# Binding the exposed strand and helix of ferrous iron transport protein A

## The starting design and how it sits

The target is ferrous iron transport protein A from Aliiglaciecola, a member of a family of small proteins linked to ferrous iron uptake in bacteria. The binder is a 72-residue minibinder.

Target sequence: MLHDTVWELPTKKVAEIVGLQSGLSDAMSNRLKEMGFCGGESIRCIKQCPFNGPKVVELGGAILSIDKEIAQNIKIKM

Starting binder sequence: GSKKKYYVIALIIKEKGKWIQDVELTTDSKVLDEFNKPKKNSLILIKIVDSEKEAKKLYKKYEKQAEELNKQ

Backbone model:
């Protein structure tokens, strides 16, 4: 894996967003960027819900709950 | 602002291969419980503000974004 994704972000850790995976549709990529999933932004994992449940994160003053399949499309560097 | 909290919610889900966004504005803090529930192919964003004016402004913004996403 060249980059970790939000799915790999451990609880209580902060990472920097690198970008989005190229396999996302243009519409979904644009919507994620509008939410603040842009290169250089800081993202913090609040919790990982059990049984492969969603990843709960803080980004730009918002709280988000993100399913695994979406979280794996958000590249980070720790 | 600590008197009254407004929750503006954007729910993004994948239905039949297409991403859609639903938007809600509420003062009911029970919407926060949704963060812990497993939901496949979903993303929930909740913005918390203490001004009704700002909440309505965010609601309109998220509804416009939903219209653009739902056209796909």
């Amino acid at each position: 894996m060249l980059h970790d994704t939000v799915w790999e972000l451990p609880t209580k850790k902060v990472a920097e967003i690198v970008g989005l995976q190229s396999g996302l549709s243009d519409a979904m990529s644009n919507r994620l960027k509008e939410m603040g999933f842009c290169g250089g932004e800081s993202i913090r994992c609040i919790k990982q819900c059990p049984f492969n449940g969603p990843k709960v994160v803080e980004l730009g003053g918002a709280i988000l709950s993100i399913d695994k399949e979406i979280a794996q499309n958000i590249k980070i560097k720790m | 602002g600590s008197k009254k909290k407004y929750y503006v919610i954007a729910l993004i889900i994948k239905e039949k291969g297409k991403w859609i966004q639903d938007v809600e504005l509420t003062t009911d803090s029970k919407v926060l419980d949704e963060f812990n529930k497993p939901k496949k192919n979903s993303l929930i964003l909740i913005k918390i503000v203490d001004s009704e004016k700002e909440a309505k402004k965010l609601y309109k913004k998220y509804e416009k974004q939903a219209e653009e996403l739902n056209k796909q």

Everything below is computed, not measured: the binding labels rest on how interfaces score in predicted structures, and the structures themselves are models.

In the starting model, the binder's strand 3 lies alongside a target strand. Backbone hydrogen bonds run from binder S42, I44 and I46 to target D67, S65 and I63. Between them, binder L43 and L45 point their side chains into a greasy surface made by target M35, A62, L64, I66 and I70.

Other elements frame this core. Binder I12 and W19, on strands 1 and 2, cover target M28, with I12 also reaching R31 and M35, and W19 reaching I70. Binder Q21 and Q65 hydrogen-bond to target R31, while L69, on helix 2, rests against A27. At the opposite edge, helix 1 places binder F35 over target V56, I63, L64 and S65, and N36 hydrogen-bonds to target K47.

## The sheet face: strands 1 and 3

The first candidate carried I12→M, on strand 1. The predicted effect was negative, and the starting design stayed in place. I12 had been in contact with target M28, R31 and M35. With methionine there, the model did not settle on a trustworthy pose, so the contacts cannot say why one hydrophobic side chain served less well than another.

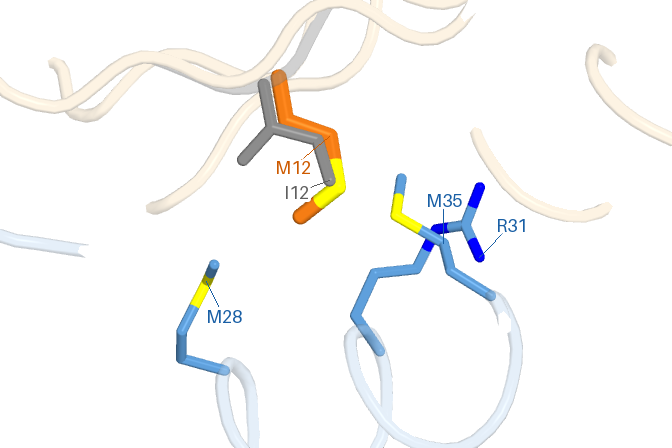
Close-up of I12→M, with the old side chain in gray, the new one in orange and target residues M28, R31 and M35 in blue. Dashes in these pictures mark polar contacts in a single prediction; the description keeps to bonds found in a majority of the models.

On strand 3, the change L43→W was expected to reduce affinity, and it was not kept. L43 sits mid-strand, against target M35, L64, I66 and I70. Tryptophan is also hydrophobic but much larger, and a likely reason for the loss is that this packed surface lacks room for it. The placement was again uncertain, so that remains a guess.

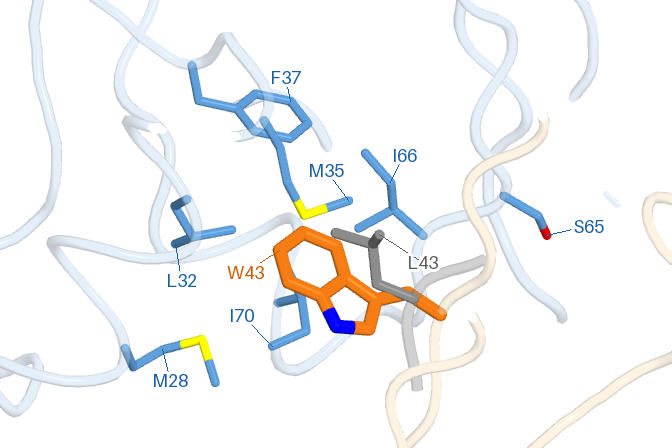
Close-up of L43→W, with target residues M28, L32, M35, F37, S65, I66 and I70.

Two residues along the same strand, L45→M was tried. Its predicted effect was strongly positive, and it became the best design so far. M45 touched the same target residues as L45 had: M35, A62 and L64. Binder K47 additionally came to rest on target A62. Methionine's long, flexible side chain may suit this greasy patch better, but the contacts alone do not account for so large a gain.

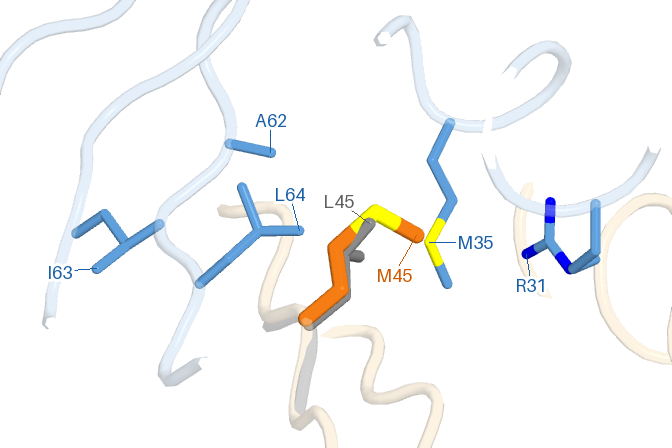
Close-up of L45→M, with target residues R31, M35, A62, I63 and L64.

Further along strand 3, I48→Y was predicted to be a negative change, and M45 was carried forward without it. I48 had hardly met target I63, whereas Y48 packed against it. The added contact evidently did not pay in the prediction, and nothing else in the contacts explains the loss.

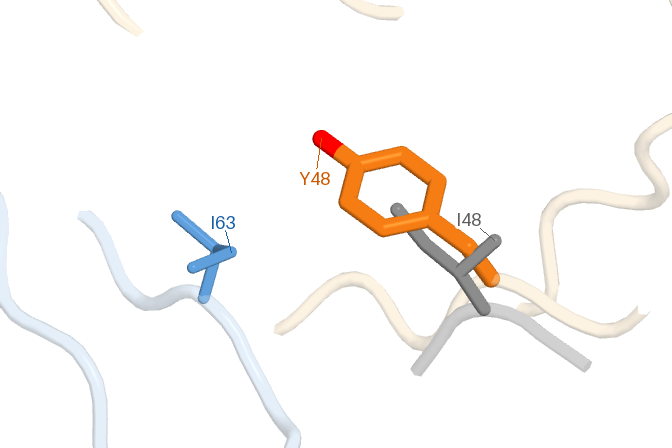
Close-up of I48→Y, with target residue I63.

## Helix 2 and strand 2: the surface around A27 and R31

Near the end of helix 2, the change L69→I was expected to reduce affinity by a large margin, and it was set aside. In the best design so far, L69 packed on target A27 and R31; I69 kept only R31. The two side chains are equally greasy and equal in size, so the difference probably lies in shape, with isoleucine's branch close to the backbone leaving A27 uncovered.

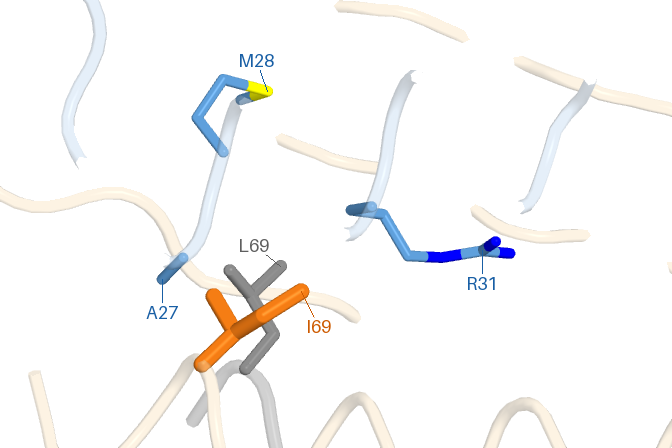
Close-up of L69→I, with target residues A27, M28 and R31.

On strand 2, another candidate replaced a polar residue with a large aromatic one, Q21→W. The predicted effect was strongly negative, and Q21 stayed. Q21 had hydrogen-bonded to target R31 and packed along it. Tryptophan is a poor hydrogen-bonding partner for a positively charged arginine, which may be why the change failed, though the model gave no dependable pose to check this against.

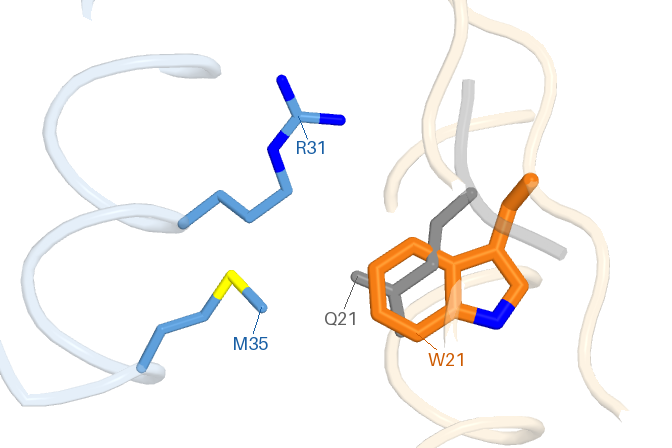
Close-up of Q21→W, with target residues R31 and M35.

## Helix 1 and its neighbors

The helix 1 change F35→L was predicted to enhance affinity greatly, and it joined M45 in the best design so far. This happened although contacts were lost: F35 had touched target V56, I63, L64 and S65, while L35 packed only on I63 and S65. The hydrogen bond from the backbone of residue 35 to S65 survived. A smaller hydrophobic side chain may simply fit with less crowding. Elsewhere, binder I12 gained contact with target R31, and binder E68 came near target E34, a pairing of like charges that should not help.

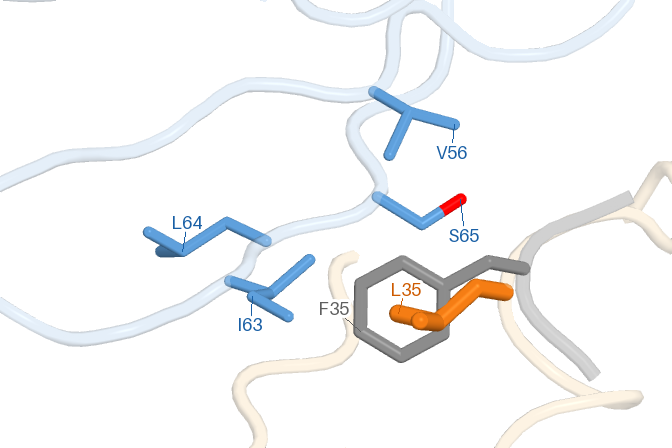
Close-up of F35→L, with target residues V56, I63, L64 and S65.

N36→S + I44→E came as a pair, and together they made essentially no predicted difference, so neither was adopted. S36 still hydrogen-bonded to target K47, as N36 had. E44 kept the backbone pairing with target S65, which does not depend on the side chain. With both sets of contacts preserved, a flat result is unsurprising.

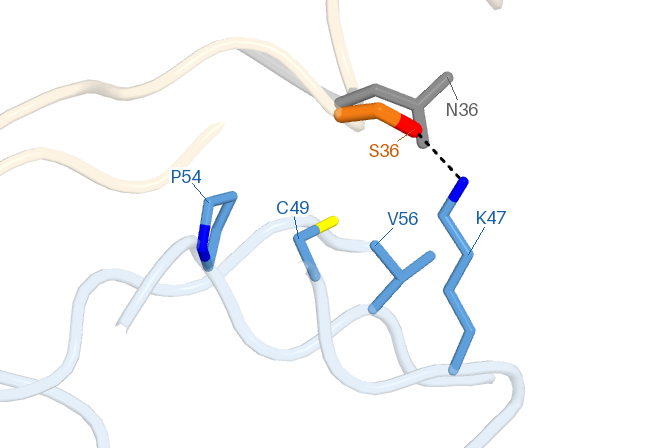
Close-up of N36→S, with target residues K47, C49, P54 and V56.

Another paired candidate, Q21→E + N36→L, was expected to enhance affinity, and both changes were carried forward. E21 formed a salt bridge with target R31, a natural match of opposite charges, where Q21 had made a hydrogen bond. L36 gave up the hydrogen bond to target K47 and packed on K47 and C49 instead. Binder L69 regained contact with R31, I12 lost it, and the close approach of binder E68 to target E34 disappeared. The two changes were never separated, so the gain cannot be assigned to either.

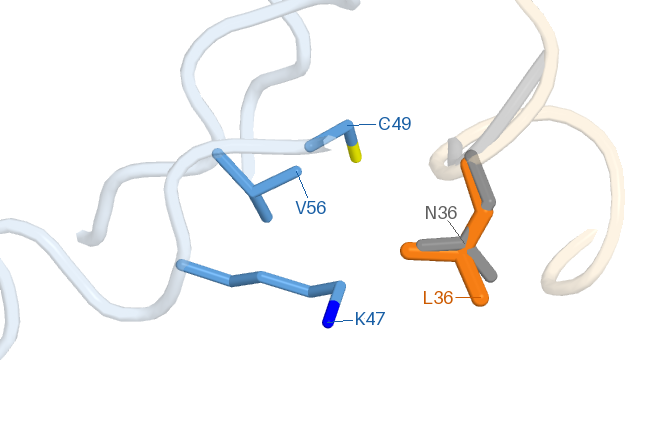
Close-up of N36→L, with target residues K47, C49 and V56.

The combination L36→I + S42→K left the prediction about where it was, and the best design so far stood. I36 held on to target K47 and C49. K42 kept its backbone pairing with target D67 and added salt bridges to D67 and E69, plus packing on I70. Binder K14 also bridged to E69. Against this, binder I12 lost M35, L43 lost I66, and N41 lost its backbone hydrogen bond to D67. The new charge pairs may have been offset by those losses.

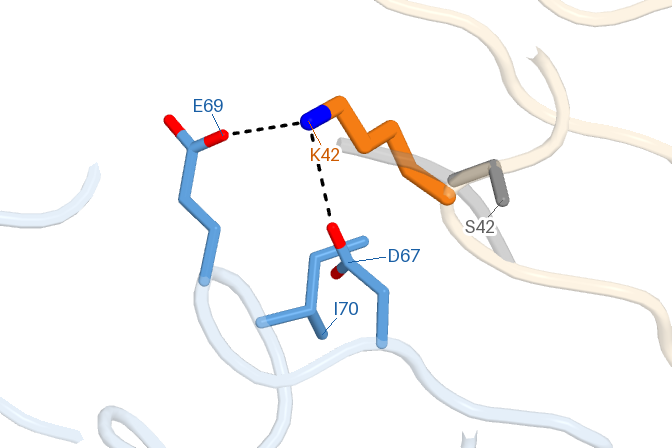
Close-up of S42→K, with target residues D67, E69 and I70.

L36→D + I44→Y was likewise predicted to be neutral, and neither change was kept. D36 exchanged leucine's packing on target K47 for a salt bridge with it, while still touching C49. Y44 retained the backbone pairing with S65. One kind of favorable contact with the lysine may have stood in for the other.

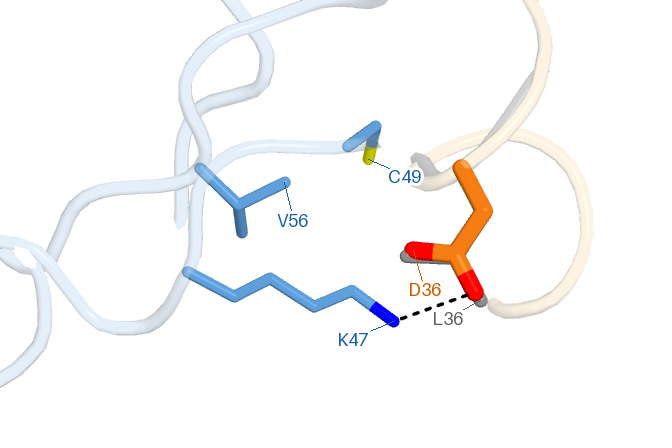
Close-up of L36→D, with target residues K47, C49 and V56.

## Position 35 against the target strand

L35→F put the original phenylalanine back, now among the other accepted changes. The predicted effect was negative, and L35 stayed. F35 recovered its contacts with target V56 and L64 and kept I63, S65 and the backbone hydrogen bond, while binder N41 gained a hydrogen bond to target E69. Binder K47 lost its hydrogen bond to the backbone of target G60. As before, the ring made more contacts yet fared worse, which fits the idea that it is too bulky here.

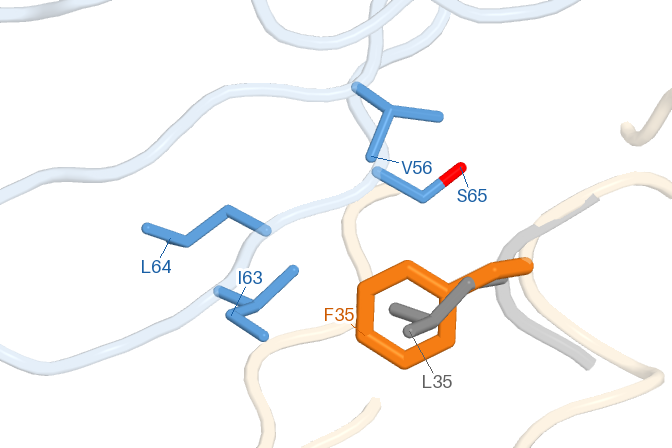
Close-up of L35→F, with target residues V56, I63, L64 and S65.

With L35→Y, affinity was expected to fall sharply, and the change was rejected. Y35 had no lasting contact with the target, and binder L36 lost both K47 and C49. New contacts at the other edge, including a salt bridge between binder K14 and target E69, did not compensate. Tyrosine is as bulky as phenylalanine and also carries a polar group, a plausible handicap beside I63.

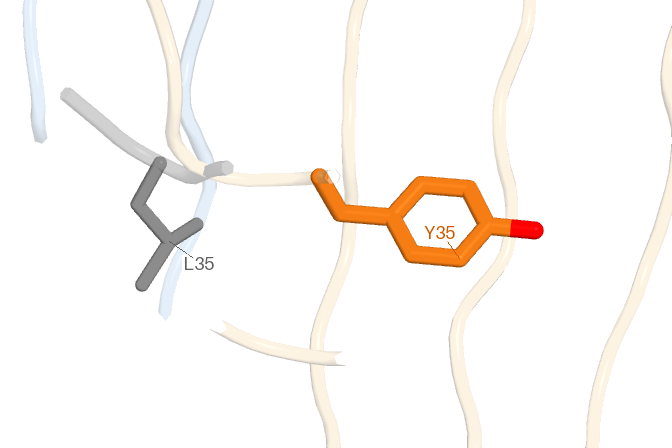
Close-up of L35→Y, with the old binder laid onto the new pose and no target residue close enough to be drawn.

The small, polar option at this position, L35→S, was also predicted to reduce affinity, so leucine remained. S35 only grazed target S65 and no longer packed on I63. Binder L36 let go of target K47, and binder K47 of target G61. Serine is probably too short and too polar to replace leucine's greasy contact.

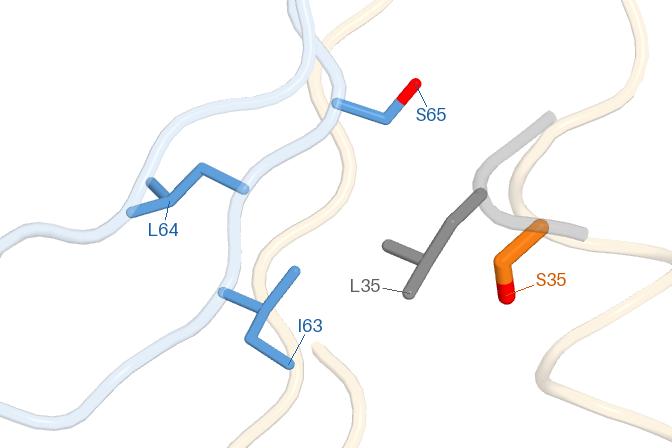
Close-up of L35→S, with target residues I63, L64 and S65.

## The loop after helix 1, and strand 3 again

K37→I, in the loop, brought no real predicted change, and K37 was retained. Neither side chain did more than brush target P54. Binder P38 picked up packing on P54 while L36 lost C49. A residue so far from the target has little to offer either way.

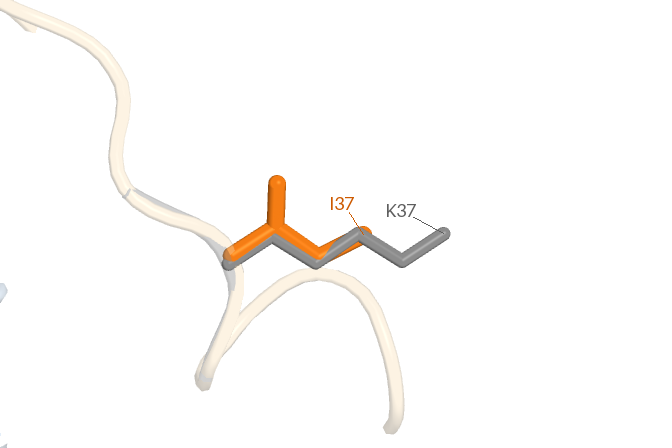
Close-up of K37→I, with no target residue close enough to be drawn.

L43→G stripped the side chain from the middle of strand 3. The predicted effect was negative, and L43 stayed. G43 lost the packing on target M35 and made only slight contact with S65, I66 and I70. New contacts elsewhere, among them binder K14 with E69 and K39 with P54, did not make up for it. Glycine has no side chain to cover this hydrophobic surface, the likeliest cause of the loss.

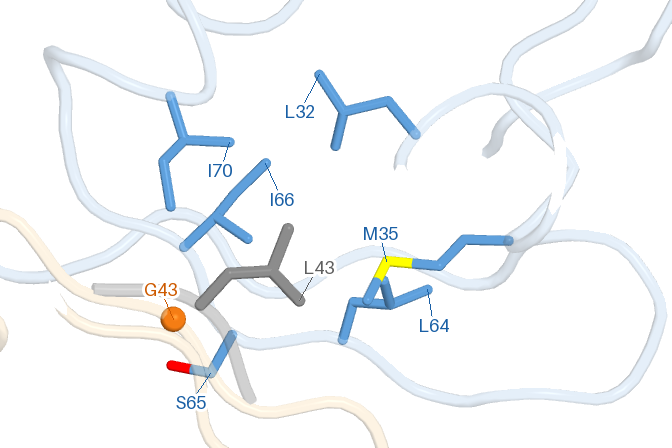
Close-up of L43→G, with target residues L32, M35, L64, S65, I66 and I70.

I44→V, a trim on the same strand, was predicted to be neutral and was not adopted. V44 preserved the backbone pairing with target S65, the only contact I44 had made. Binder L35 gained L64 and L36 lost C49, with no net effect in the prediction.

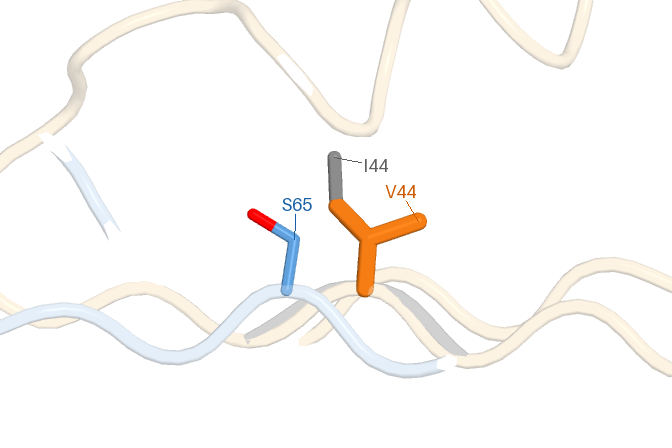
Close-up of I44→V, with target residue S65.

## The final design

The overall best design was therefore the one carrying L45→M, F35→L, Q21→E and N36→L. Its predicted affinity is much improved over the start, and its modelled interface is confident. Whether it binds in reality is unknown.

Final binder sequence: GSKKKYYVIALIIKEKGKWIEDVELTTDSKVLDELLKPKKNSLIMIKIVDSEKEAKKLYKKYEKQAEELNKQ

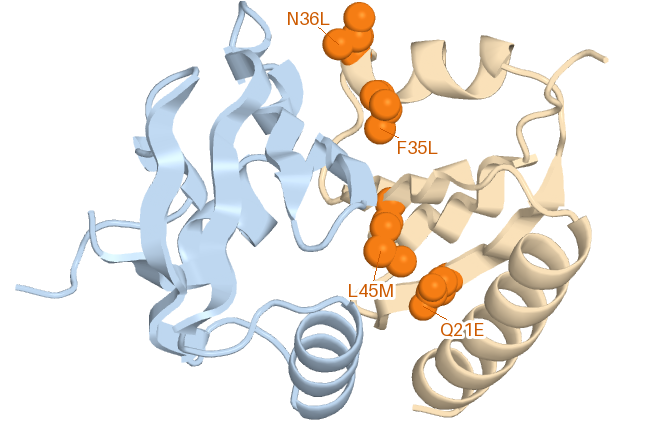
The whole final complex, with the target in pale blue, the binder in pale orange and the side chains that differ from the start as orange spheres.

## What this target wants from a binder

The predictions favor a hydrophobic center on strand 3. Position 43 should carry a mid-sized greasy side chain against M35, I66 and I70: leucine outperformed both tryptophan and glycine. At position 45, methionine was strongly preferred to leucine over M35, A62 and L64.

Position 35 is the most thoroughly tested. It favors leucine, while phenylalanine, tyrosine and serine all did worse. The lesson is to match size and greasiness, not to maximize contacts.

Around target R31, position 21 favors a polar or negatively charged side chain over tryptophan. Glutamate makes chemical sense there, but its benefit was seen only alongside N36→L. Position 69 favors leucine, which covers A27 as well as R31, and position 12 favors isoleucine over methionine.

Some positions are forgiving. Position 36 faces K47 and C49, and its changes from the then-best design to serine, isoleucine or aspartate, each tested with a partner, were neutral. Position 44 contributes through its backbone, so its side chain seems to matter little, and position 37 hardly meets the target.

What to avoid, on these predictions, is a large aromatic ring at positions 21, 35, 43 or 48, or the loss of greasy bulk at 35 or 43. Extra salt bridges at the D67 and E69 edge are no sure gain either: the candidate with lysine at position 42 formed them without any predicted improvement.